# Designing a minibinder against bacterial thioredoxin

A tryptophan, just ahead of the two active-site cysteines, is the landmark of this site on bacterial thioredoxin. The binder is a helical protein of 94 residues. All structures and outcomes here come from computer prediction, and none has been checked by experiment.

Target sequence: MASAKEISDNEFNDEVLNSDKVVLVDFWAPWCGPCQAMGSILDKVAEYLKEIKFVKVNVDENPEASNTFGVMSIPTLLIFKEGKVADQMIGLQSEDALKKKLSQIK

Starting binder: NEDKEKLIKLLKEIEKLIDEIVEKFDKEKLKEMLEKLEEAKKVYIKIFGPDAFYPALEYFKQVLDLNEEEAEPYRQDFKNFKKEKIKKIIKKLQ

Backbone model:
Amino acid sequence: MASAKEISDNEFNDEVLNSDKVVLVDFWAPWCGPCQAMGSILDKVAEYLKEIKFVKVNVDENPEASNTFGVMSIPTLLIFKEGKVADQMIGLQSEDALKKKLSQIK
Amino acid sequence: NEDKEKLIKLLKEIEKLIDEIVEKFDKEKLKEMLEKLEEAKKVYIKIFGPDAFYPALEYFKQVLDLNEEEAEPYRQDFKNFKKEKIKKIIKKLQ
């Protein structure tokens, strides 16, 4: 379970909004170099923070969630708690910054 | 149908501009590409509804402020954008 699960717009409600866990959503695209780096960092963090659900949404193929939640740039991380946006991080984040932010949500 | 033909034409023009930018970074060609991408976004929304271009527009707009050395890391991103987004939409439209 080391890597974020790729989800579609059709899965977003069940996988994110209806989840019992805090969910971190990585909005990314294959052409975005910093998005690839962010994904690698998230894979590392996911190994340590098993209580958080990590998913990713390819905005090129699944634009509805990014439109709905006002994601205007990538990479962007949205953190959902109890079906609502609890926080966001815009742009490439260091592993330490990510761990600190997520510890504050729990 | 007329909107689909217009979108295909815009995307092919964007492909050519990307090829030129990748060959030799040129801010005027980048500006032209972004203008055509704005047009393509509008046509895409008319056909499909959701905005699928806004993140790419914002991402590549930042390159306008860069010199050639600073823009070099984005060369691969332009190549990937053509391959992973532009060509895929053209195929979808036939």

That tryptophan, W31, meets A56, Y59 and F60 from the binder's third helix and N80 and F81 from its fourth. The binder loop before helix 3 lies against a target helix carrying P63, E64 and N67. Each round makes one change to the baseline, meaning the best design so far.

## 1. What does P50→K do in the binder's loop?

The design is predicted to bind worse. Proline rests against target P63, whereas lysine forms a salt bridge with target E64. Binder Y59 also gains contact with target C32, and binder D77 with target W31. These gains apparently fail to make up for proline's fit or its restraint on the backbone.

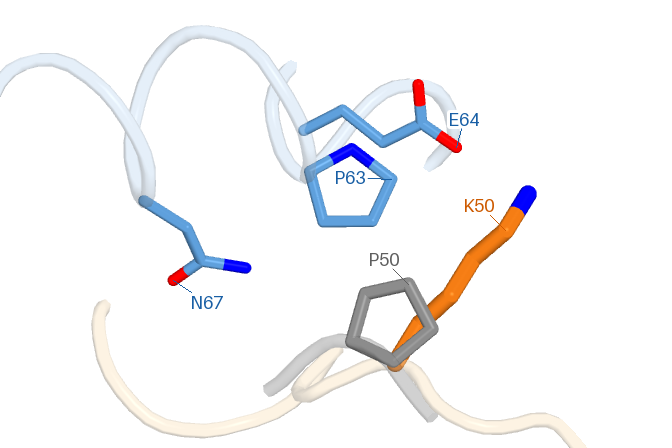
P50→K beside target P63, E64 and N67, with the old side chain gray, the new one orange and target residues blue. These views use one predicted model apiece and draw its polar contacts as dashes; the description keeps to bonds found in a majority of the models.

## 2. How does the opposite charge, P50→E, fare?

It scores below the baseline. Glutamate only grazes target P63, where proline sat firmly, and its negative charge may be unwelcome near target E64.

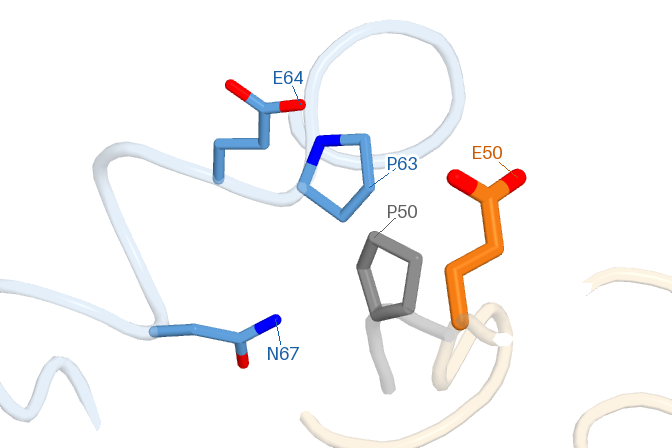
P50→E with target P63, E64 and N67.

## 3. What about an aromatic ring, with P50→F?

Predicted affinity decreases. Phenylalanine lies against target P63 just as proline does, so the contacts do not explain the loss. One possibility is that proline, whose ring closes onto its own backbone, helps hold the loop in shape.

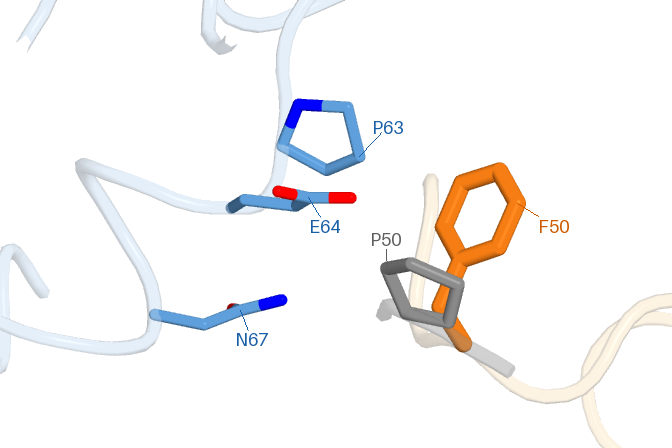
P50→F near target P63, E64 and N67.

## 4. What happens when K85→E reverses a charge on helix 4?

The change is predicted to be very harmful. The original lysine lies along target D60 and forms a salt bridge with it. With glutamate, the binder cannot be placed reliably on the target, plausibly because two negative charges replace an attractive pair.

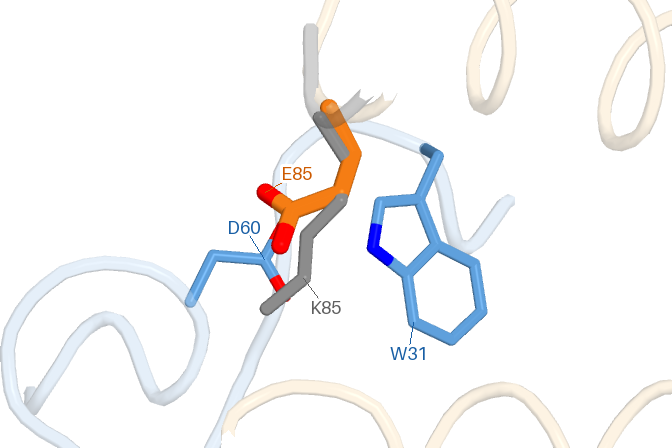
K85→E with target W31 and D60.

## 5. How does a small nonpolar side chain do there, with K85→V?

This design scores far below the baseline. Valine is short and uncharged, so it cannot reproduce lysine's salt bridge to target D60, and no dependable binding arrangement emerges. Losing the lysine seems costly even without added repulsion.

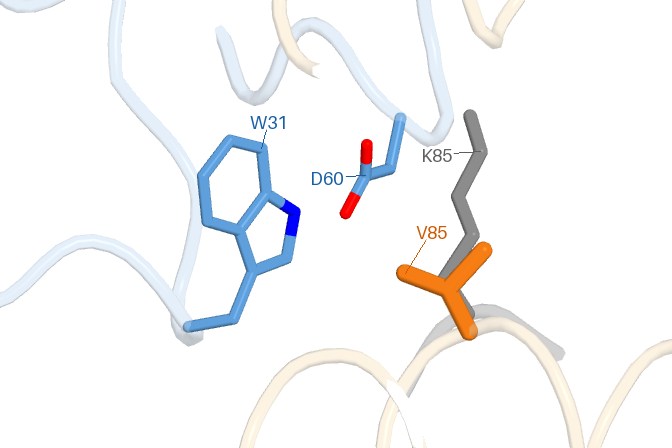
K85→V beside target W31 and D60.

## 6. What comes of trading an acid for its amide, D51→N?

The binder is predicted to bind worse. In its loop, D51 makes a backbone hydrogen bond to target N67, while asparagine merely brushes target P63 and N67. Binder P55 also loses contact with target V59. Since the bond uses the backbone, aspartate may act indirectly by positioning the loop.

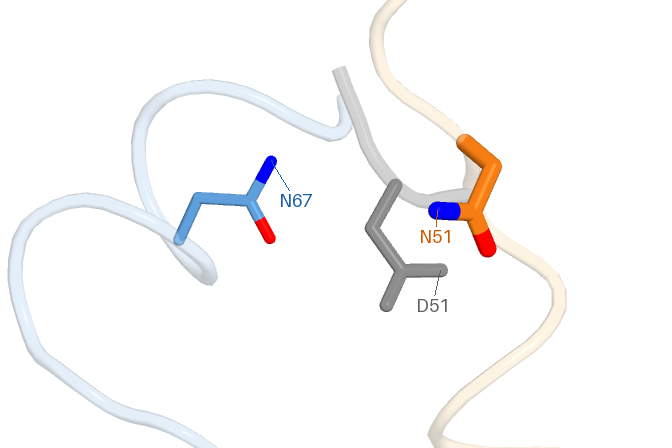
D51→N next to target N67.

## 7. What does A56→I do beside the tryptophan?

Predicted affinity decreases sharply. Alanine's methyl group on helix 3 sits against target W31, and with isoleucine the binder's position becomes uncertain. A larger hydrophobic group needs space to fill, and this branched one probably crowds the tryptophan ring.

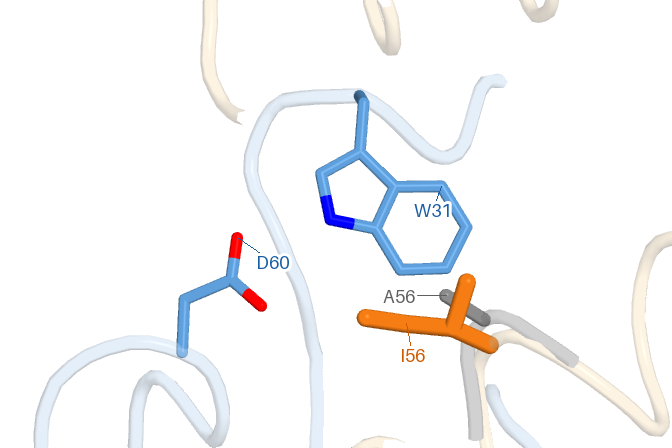
A56→I with target W31 and D60.

## 8. How does the loop take P50→A?

The change is predicted to be harmful. Alanine gives up proline's contact with target P63 and finds no lasting partner. Elsewhere, binder Y54 gains a hydrogen bond to the backbone of target V71, and binder Y59 meets target C32, but these additions do not appear to compensate.

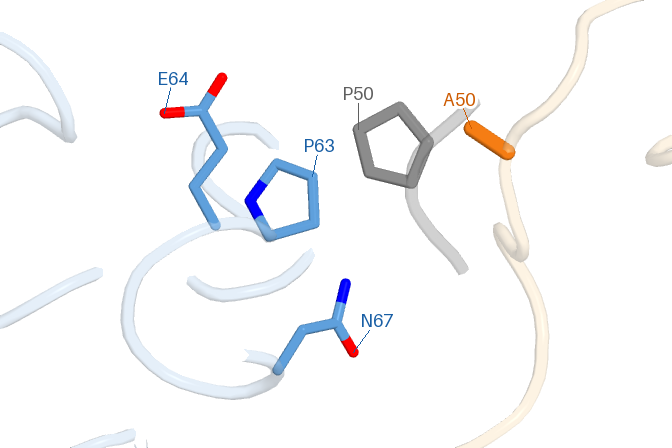
P50→A near target P63, E64 and N67.

## 9. What is the effect of K85→Y?

It scores below the baseline. Tyrosine still leans on target D60 but cannot form the salt bridge. The retained contact may explain why the loss is milder than with valine or glutamate, while the remaining gap suggests that the positive charge matters.

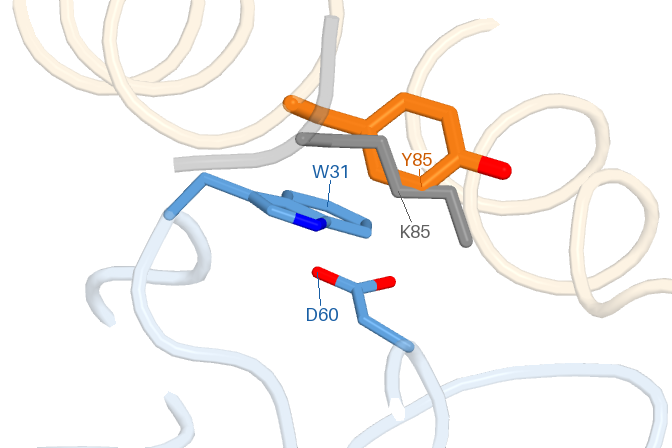
K85→Y alongside target W31 and D60.

## 10. What follows from K88→A, a turn further along helix 4?

Predicted affinity decreases. Neither lysine nor alanine holds a persistent contact with the target, so the cause is unclear. A longer-range attraction to acidic target residues such as E61 is conceivable. The starting design remains the baseline.

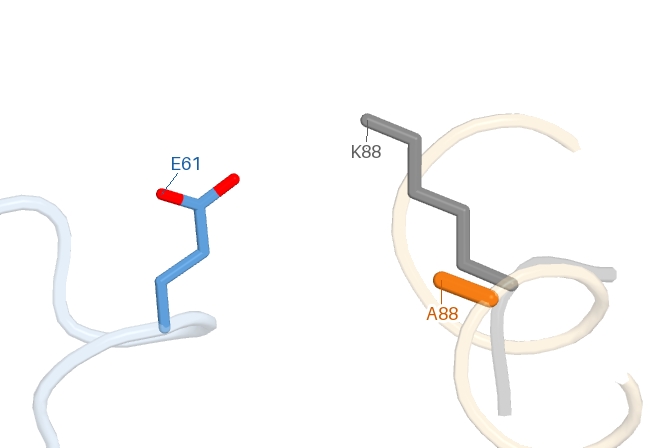
K88→A with target E61.

## 11. Does K41→R on helix 2 make a difference?

The design is predicted to bind better and becomes the baseline. Neither side chain engages the target steadily, and the only contact difference is that binder P55 loses its hold on target V59. The contacts leave this gain unexplained.

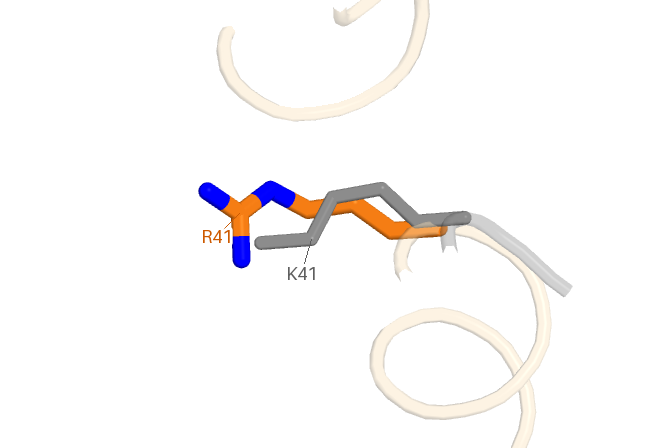
K41→R, with no target residue close enough to be drawn.

## 12. What does adding a hydroxyl with A52→S do?

The change is predicted to be helpful and is carried forward with R41. Alanine in this loop position lightly touches target D60 and P63, and serine extends that faint contact to target V59. A small polar group may suit the surroundings of the target's aspartate, although no hydrogen bond to the target appears.

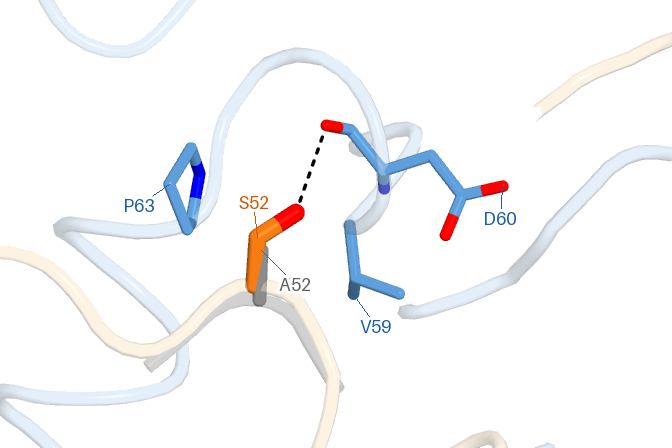
A52→S beside target V59, D60 and P63.

## 13. How does K85→I compare with the baseline?

It is predicted to bind much worse. Isoleucine removes the charge that pairs with target D60, and the complex has no trustworthy arrangement. As with valine, a branched hydrocarbon seems a poor substitute for lysine's long, charged arm.

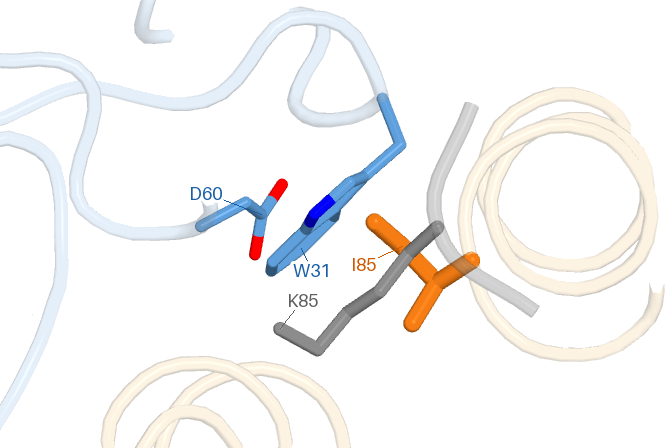
K85→I with target W31 and D60.

## 14. What happens when E58→R reverses a charge on helix 3?

Predicted affinity increases, and R58 joins R41 and S52 in the baseline. Glutamate only skims target M72, whereas arginine settles against target S73. The benefit could come from the new contact, from removing a negative charge, or from both.

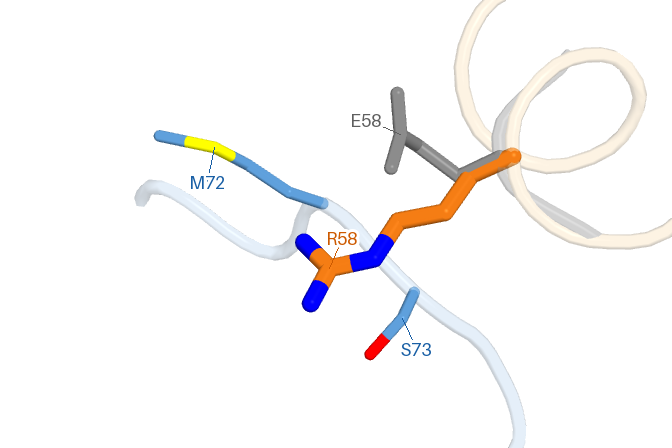
E58→R near target M72 and S73.

## 15. What does P50→K do on the current baseline?

It scores far below that baseline. Proline now rests on both P63 and E64 of the target. Lysine keeps only the first of these contacts, and binder D51 loses its backbone hydrogen bond to target N67. The salt bridge of round 1 does not appear, so one change can be modelled differently in closely related binders.

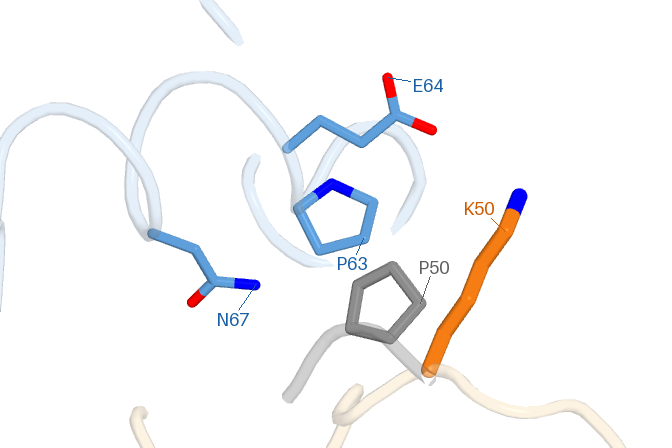
P50→K with target P63, E64 and N67.

## 16. How does a hydrophobic residue fare in the loop, with D51→L?

The change is predicted to be strongly harmful. The backbone hydrogen bond to target N67 disappears, and leucine scarcely reaches target P63. Binder P50 comes away from target P63 and E64, and binder P55 from target I74, although binder R58 gains contact with target M72. Such scattered effects suggest that the loop and the adjoining helix shift together.

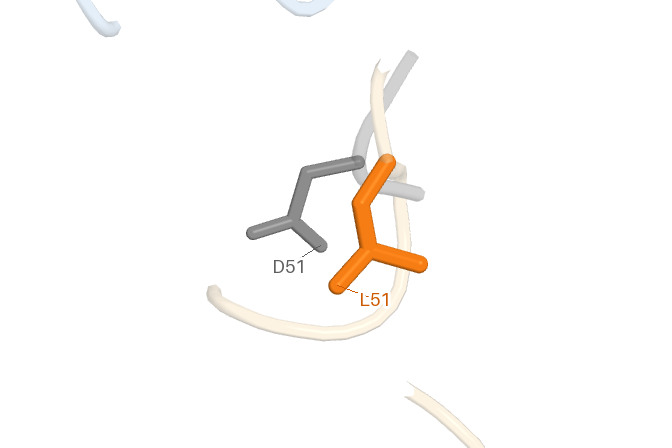
D51→L, with the old binder laid onto the new pose and no target residue close enough to be drawn.

## 17. What does the larger polar group of S52→N bring?

The change is predicted to be harmless, with no clear gain, so serine stays. In this baseline serine sits against target P63, while asparagine instead hydrogen-bonds to the backbone of target D60. Binder P50 loses contact with target E64, and binder P55 with target I74, which may cancel the value of the new bond.

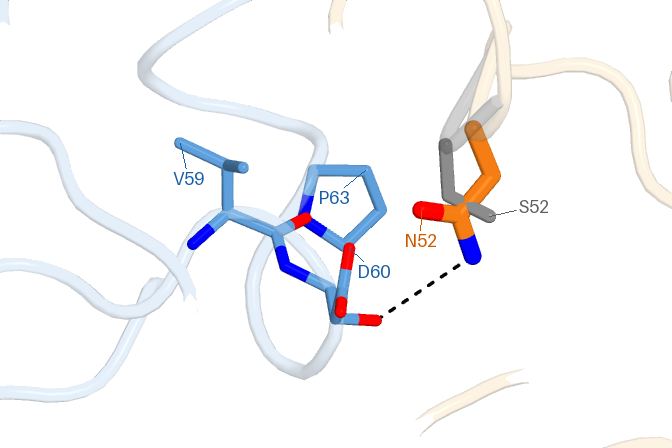
S52→N beside target V59, D60 and P63.

## 18. What results from shortening a side chain with R58→T?

Predicted affinity is about the same, and arginine is kept. Threonine preserves the contact with target S73 and adds a hydrogen bond to the backbone of target M72. A neutral residue doing equally well suggests that this position does not need a positive charge.

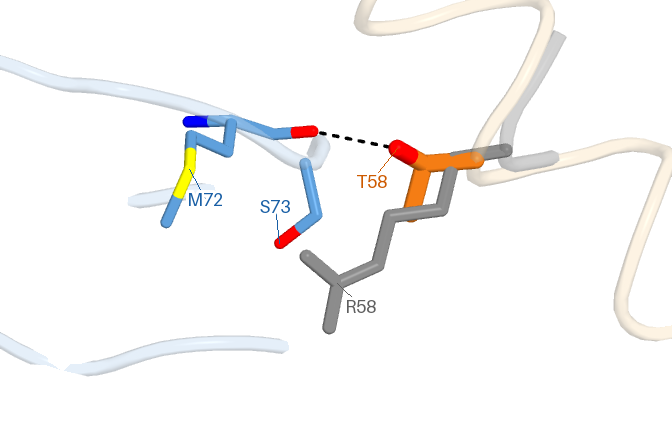
R58→T with target M72 and S73.

## Which design comes out best?

The best design carries K41→R + A52→S + E58→R. It is predicted to bind far better than the starting binder, and its interface is modelled with confidence.

Final binder: NEDKEKLIKLLKEIEKLIDEIVEKFDKEKLKEMLEKLEEARKVYIKIFGPDSFYPALRYFKQVLDLNEEEAEPYRQDFKNFKKEKIKKIIKKLQ

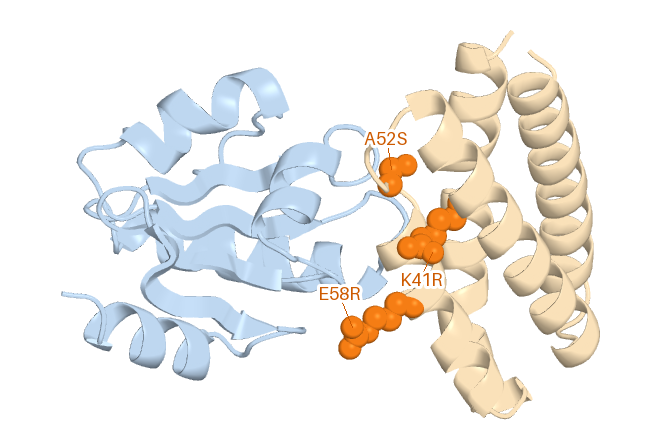
The whole final complex, with the target pale blue, the binder pale orange and the side chains that differ from the start as orange spheres.

## What does this target want from a binder?

The predictions favor a close-fitting, largely hydrophobic surface around target W31, built from binder A56, Y59, F60, N80 and F81. Only position 56 is varied here, and it appears to need a small side chain. Other contacts, also untested, extend the interface: binder Y54 meets target M72, binder P55 meets target V59 and I74, binder E84 meets target P30, and binder D77 hydrogen-bonds to the backbone of target G33.

They also favor lysine at binder position 85, paired with target D60, and a loop that keeps P50 against target P63 and the backbone of D51 bonded to target N67. There is more freedom at binder position 52, where polar serine and asparagine do about equally well, and at 58, where either arginine or threonine reaches target S73. Binder R41 and K88 are preferred to the alternatives tried, for reasons the contacts do not reveal.

The changes to avoid, on these predictions, are added bulk at binder position 56, an acidic or uncharged residue at 85, and replacement of the loop's P50 or D51, even when the substitute brings new contacts.